# Tuning a nanobody against an ATP cone domain

The surface this nanobody covers is built mainly from two helices, with a short loop and neighbouring strands alongside, and it mixes acidic and hydrophobic side chains. It belongs to an ATP cone domain-containing protein from Eubacteriales. All structures and changes in binding described here are predictions, not measurements.

Target sequence: KRFTNYEKVETVPLVVIKKDNNREPYDRNKIQDGILRSCHKRPVSVNTMTRIVDEIETRIFNMDEKETPTTIIGEMVMDKLKDVDAVVYVRFA

Starting nanobody: DVQLQASGGGSVQAGGSLRLSCVASQNLSSSTIMGWYRQVPGSQRERVALIARRVTDYAGSVEGRFTISRDNAKNSIYLQMNNLKPEDSAVYYCRAFLDTNYWGQGTQVTVSS

Numbering runs sequentially along each chain, without an antibody numbering scheme. Every change is in the nanobody, and each variant is built on and compared with the best design so far.

## 1. L50F/V55D

Scored against the starting design, L50F/V55D is predicted to bind far worse. In CDR2, L50 rests on the target's I72, and V55 on its T71 and E75. The variant has no reliable pose. An aspartate beside E75 could be repelled, or phenylalanine could be too bulky. Neither change is kept.

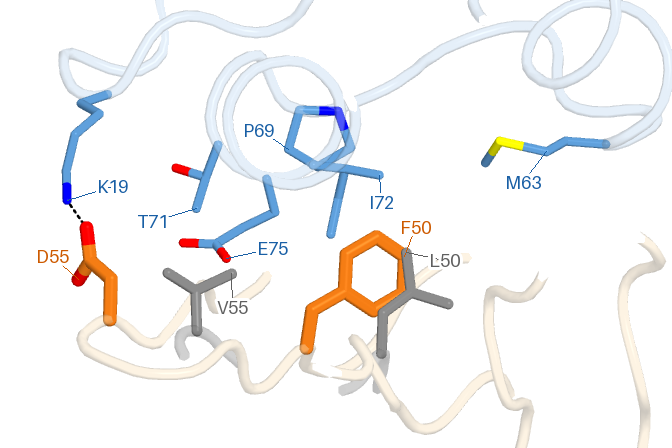
L50F/V55D near target I72, T71 and E75, with old side chains gray, new ones orange and target residues blue. Only one of the repeated predictions is pictured each time, with dashes for its possible hydrogen bonds; the discussion ignores those that don't recur across predictions.

## 2. S31H

Variant S31H has lower predicted affinity and is dropped. S31 in CDR1 only grazes the target's R59 and D79, whereas histidine packs against D79 and K82 and hydrogen-bonds to Y89. However, the nanobody's R53 and R54 both lose their salt bridges to D79, which may cost more than the new contacts return.

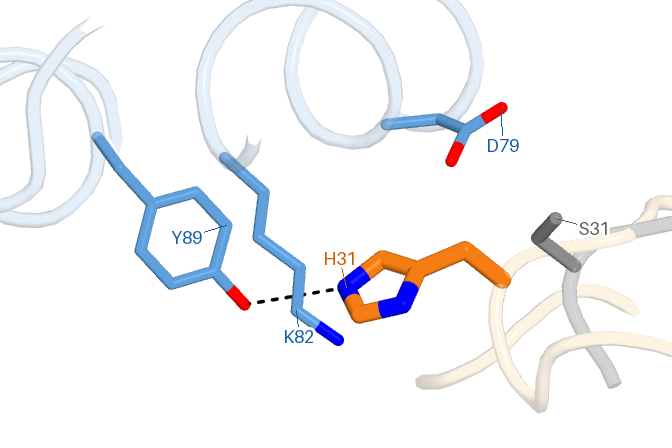
S31H with target D79, K82 and Y89.

## 3. R53G

Computed for R53G: weaker binding, with no dependable pose. R53 in CDR2 forms a salt bridge with target D79 and a backbone hydrogen bond to E75, though it also sits near the positive K82. Glycine removes the charge and probably loosens the loop, so arginine stays.

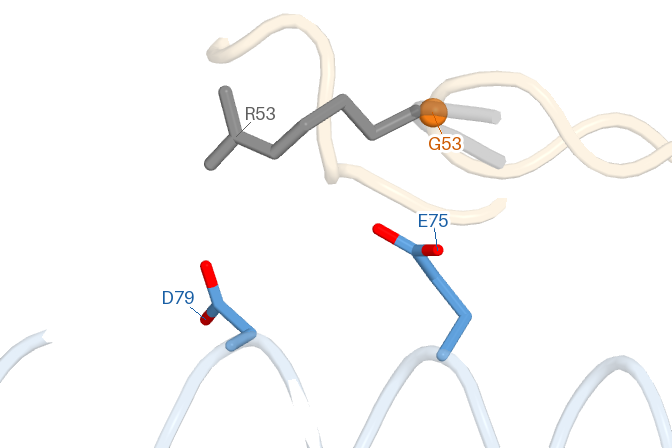
R53G beside target E75 and D79.

## 4. I33Q/R95Y

For I33Q/R95Y, predicted affinity declines sharply. I33 in CDR1 packs on target M76, while R95 in CDR3 pairs with E65 and hydrogen-bonds to the M63 backbone. The variant cannot be placed with confidence and is discarded. It gives up both a hydrophobic side chain and a complementary charge, and either loss could matter.

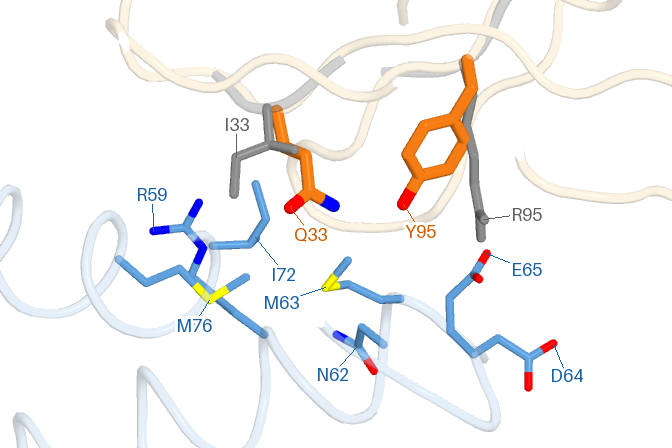
I33Q/R95Y laid onto the earlier design's pose, near target M63, E65 and M76.

## 5. R95K/F97W

R95K/F97W is predicted to bind better and becomes the best design so far. Lysine retains the salt bridge to target E65 and the bond to the M63 backbone. Also in CDR3, F97 packs on M63; tryptophan does too, while reaching E65 and hydrogen-bonding to the M63 backbone. The nanobody's N101 gains a bond to that backbone, although R54 loses its bridge to D79. Closer engagement around M63 may explain the gain, but neither change is tested alone.

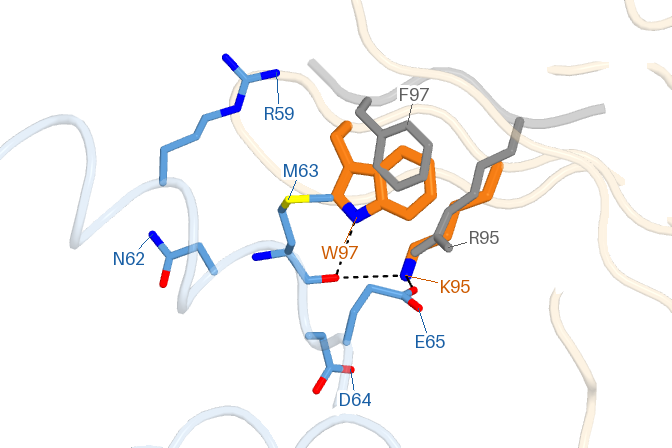
R95K/F97W around target M63 and E65.

## 6. I33V

Variant I33V comes out lower in predicted affinity. Isoleucine here touches both I72 and M76 on the target, but valine, one carbon shorter, reaches only I72. The nanobody's V55 picks up contact with I72, apparently not enough to compensate. I33 stays.

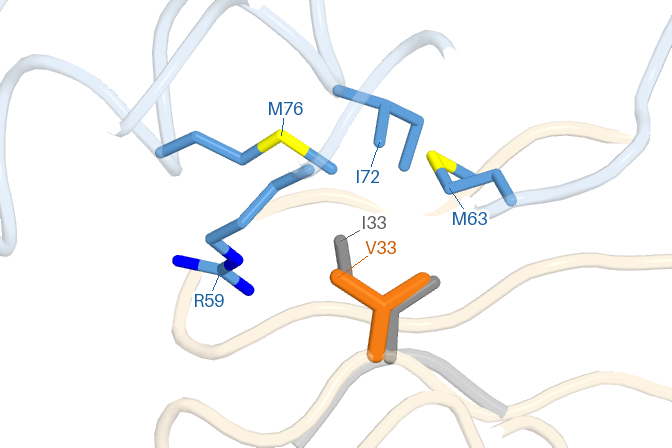
I33V facing target I72 and M76.

## 7. A52M

Computed for A52M: tighter binding, so it is carried forward. Alanine in CDR2 touches only target E75, while methionine stretches along the helix over E75, M76 and D79. Its neighbours adjust: I33 moves from target M76 to M63, R53 gains a salt bridge to E75 as R54 loses its backbone bond there, and the S31 backbone bonds to target R59. The long, flexible side chain probably fills space that alanine leaves empty.

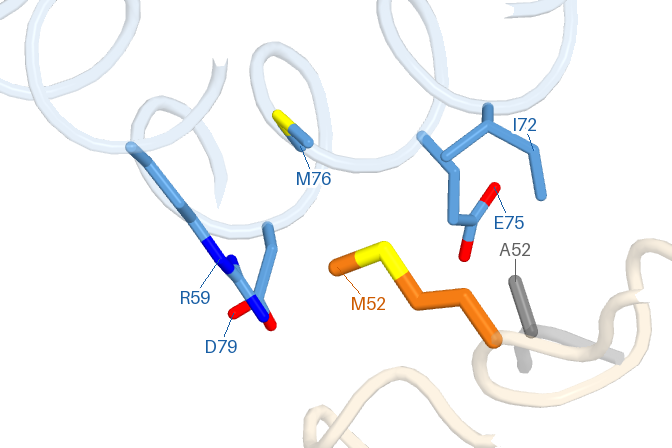
A52M along target E75, M76 and D79.

## 8. D57H/W97F

For D57H/W97F, predicted affinity improves, and both changes are kept. D57 in CDR2 packs on target P69, and histidine extends that contact to I17. Restoring F97 gives up tryptophan's hydrogen bond but preserves packing on target M63 and E65, and framework Y37 regains packing on E65. A ring plausibly suits the nonpolar I17 and P69 better than a carboxylate does, though the two changes share the credit.

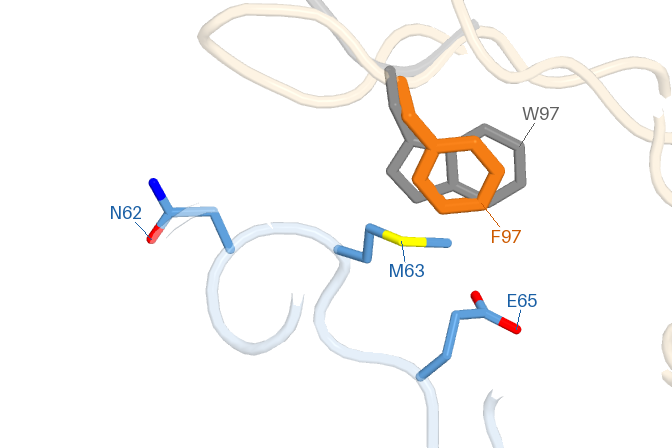
W97F near target N62, M63 and E65.

## 9. S31K/L50R

S31K/L50R is predicted to bind much worse than the best design so far and is dropped. Lysine turns serine's hydrogen bond with target D79 into a salt bridge. L50, now resting on P69, becomes an arginine that packs on E65 and I72 and bonds to the E67 backbone. Meanwhile, I33 loses target I72 and M52 loses D79. Disturbed packing, or the cost of burying a charge at position 50, may outweigh the added polar contacts.

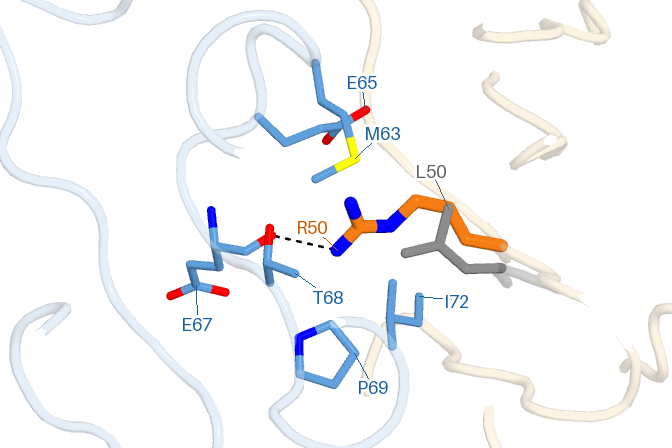
L50R among target E65, E67, P69 and I72.

## 10. F97I

Variant F97I has lower predicted affinity, so phenylalanine stays. Isoleucine still packs on target M63 but no longer on E65, and a restored bond from K95 to the M63 backbone does not make up for it. A broad, flat ring seems better able to cover both residues.

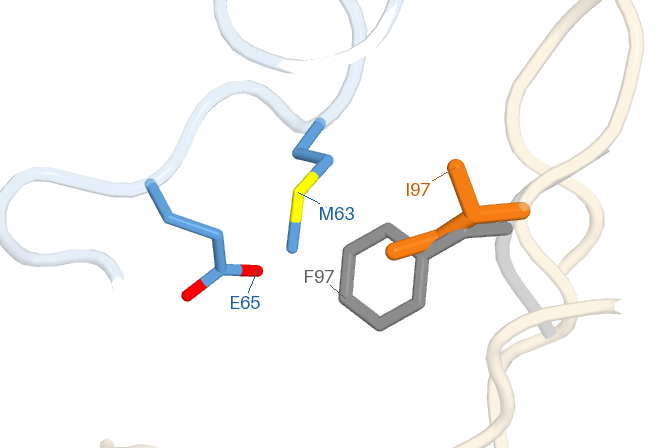
F97I against target M63 and E65.

## 11. K95H/F97Y

Computed for K95H/F97Y: much weaker binding, and neither change is kept. Histidine, shorter and mostly neutral, loses lysine's salt bridge to target E65 and finds no stable contact. Tyrosine preserves the ring's packing and adds a hydrogen bond to E65. The missing charge is the likelier cause, though S31 and N101 also lose hydrogen bonds and tyrosine is not tested alone.

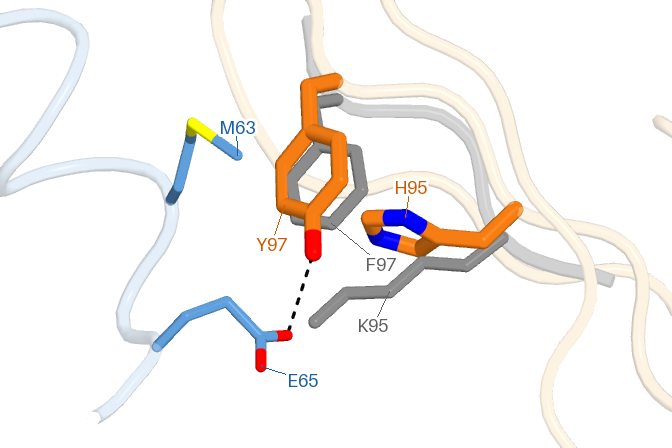
K95H/F97Y with target M63 and E65.

## 12. N101Q

For N101Q, predicted affinity holds steady. Both amides hydrogen-bond from CDR3 to the backbone of target N62 and M63, so the extra length appears to be tolerated. With nothing gained, N101 remains.

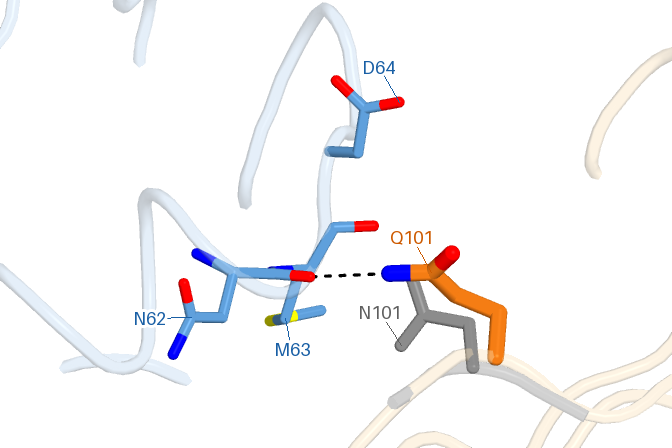
N101Q beside target N62, M63 and D64.

## 13. S31D/V55H

S31D/V55H is judged a weaker binder in the prediction and is set aside. Aspartate replaces serine's hydrogen bond to target D79 with two negative charges close together. Histidine bonds to E75 but gives up valine's packing on T71, and M52 shifts from D79 to I72. Either change could be responsible.

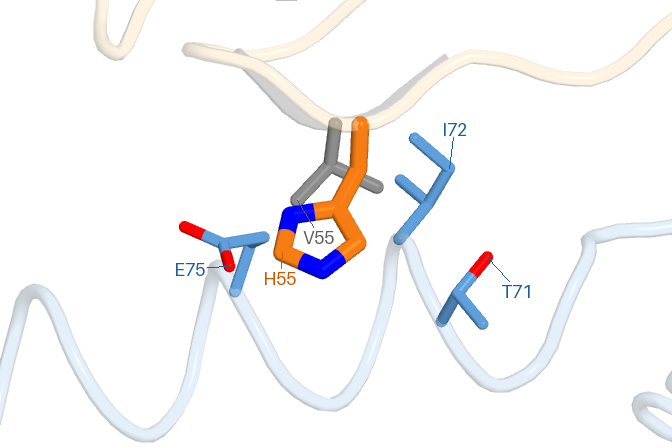
V55H near target T71, I72 and E75.

## 14. M52L/V55T

Variant M52L/V55T has similar predicted affinity and is not adopted. Leucine keeps target E75 and M76, trading D79 for I72. Threonine, shaped much like valine, still packs on T71 and E75 and adds a hydrogen bond to E75. Elsewhere, R53 loses its bridge to E75 and S31 its bond to D79, so gains and losses may cancel.

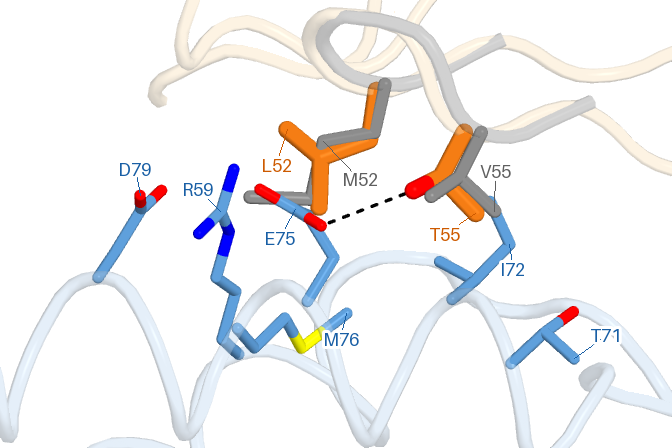
M52L/V55T over target T71, I72, E75, M76 and D79.

## 15. V55Y/F97G

Computed for V55Y/F97G: far weaker binding and no trustworthy pose, so it is discarded. Glycine removes the ring covering target M63 and E65, while tyrosine brings much more bulk to valine's spot against T71 and E75. Since milder trimming at position 97 already hurts, glycine is a reasonable suspect, but tyrosine may contribute.

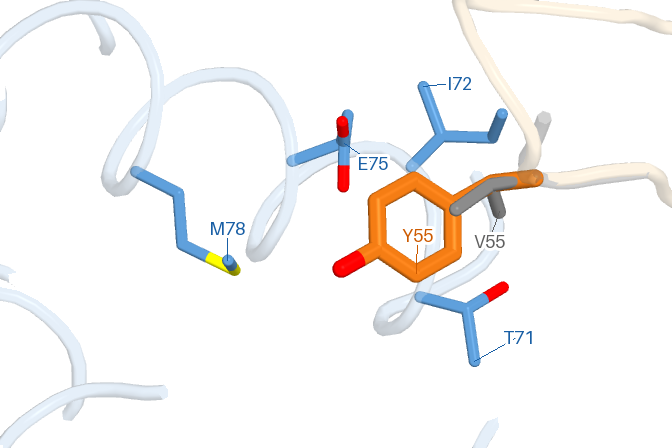
V55Y laid onto the earlier design's pose, near target T71 and E75.

## 16. R53F/K95N

For R53F/K95N, predicted affinity falls steeply, and both original residues stay. Phenylalanine lies against target E75 and D79 but cannot replace arginine's salt bridges to them. Asparagine loses lysine's bridge to E65 and makes no lasting contact, while F97 also slips off E65. Removing positive charge at both acidic patches probably explains the drop.

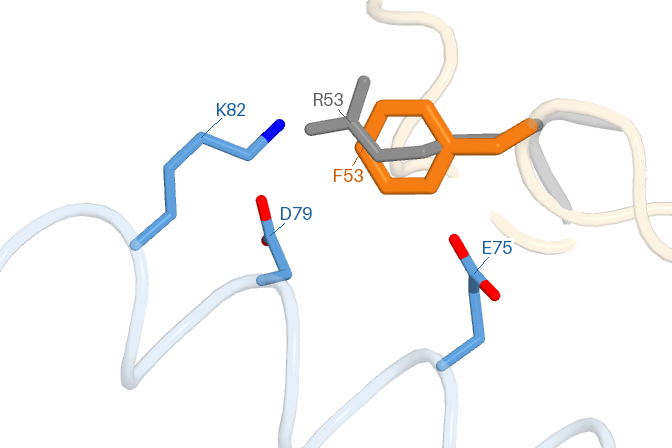
R53F with target E75, D79 and K82.

## 17. S31D/R53K

S31D/R53K is predicted to bind about as well as the best design so far, which stays in place. Lysine keeps the salt bridge to target D79 and packs on E75 without bridging to it. Aspartate again sits near D79, and M52 loses its contact there. The contacts do not explain why this costs so little. The result does hint that V55H is the bigger problem in variant 13, unless lysine compensates here.

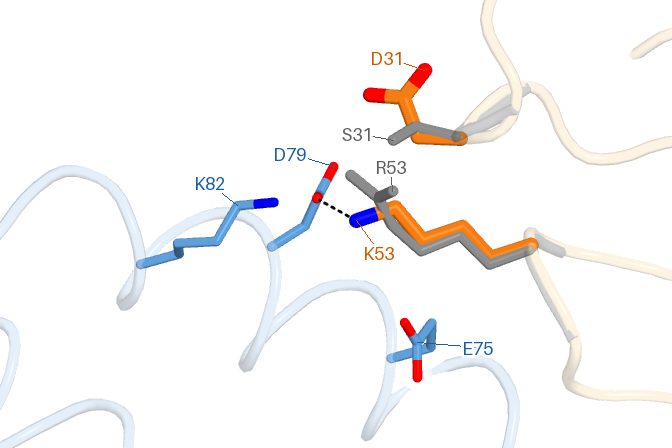
S31D/R53K near target E75, D79 and K82.

## 18. I51A/F97L

Variant I51A/F97L has lower predicted affinity and is dropped. Position 51 in CDR2 hardly reaches target I72 with either side chain. Leucine at 97 holds M63 but loses E65, just as isoleucine does. That makes the missing ring a likely cause, although alanine could also weaken support for CDR2.

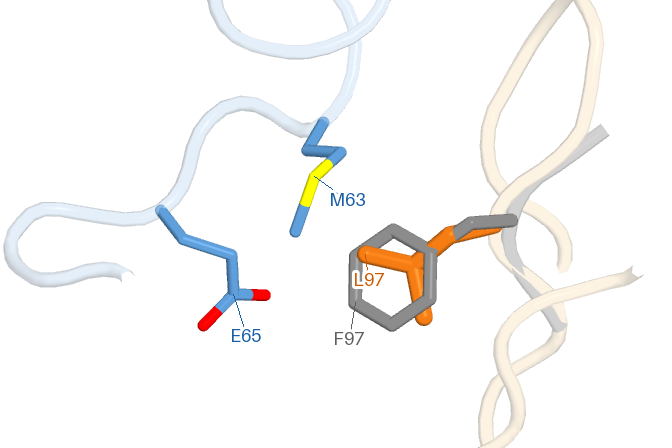
F97L against target M63 and E65.

## What this target wants from a binder

The best design overall is variant 8, carrying A52M/D57H/R95K relative to the start. It is predicted to bind far better than the starting nanobody, with a confidently modelled interface.

Final nanobody: DVQLQASGGGSVQAGGSLRLSCVASQNLSSSTIMGWYRQVPGSQRERVALIMRRVTHYAGSVEGRFTISRDNAKNSIYLQMNNLKPEDSAVYYCKAFLDTNYWGQGTQVTVSS

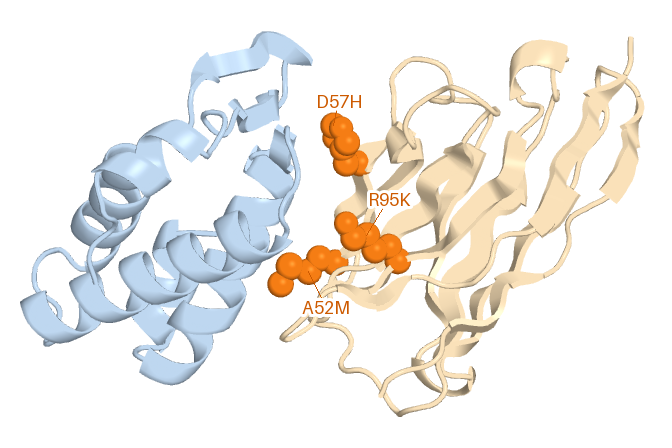
The final complex, with the target pale blue, the nanobody pale orange and side chains that differ from the start as orange spheres.

The predictions favor positive charge at two sites: nanobody K95 against target E65, and arginine or lysine at 53 against E75 and D79. Framework Y37 and R47 also engage E65, though neither is varied.

Around these charges, they favor well-fitted packing. Position 97 does best with an aromatic ring spanning target M63 and E65, and 33 prefers isoleucine to valine. Position 52 benefits from a larger hydrophobic side chain over E75 and M76, with methionine the clearest case. Paired changes tentatively support keeping L50, a compact valine or threonine at 55, and H57 against target I17 and P69. Either amide at 101 can bond to the backbone of target N62 and M63.

The predictions argue against removing either positive charge, shrinking 33 or 97, or putting histidine at 31. Variants with bulkier or charged residues at 50 or 55 also fare poorly, though always alongside another change. New hydrogen bonds and salt bridges are no guarantee of a gain when they displace existing contacts.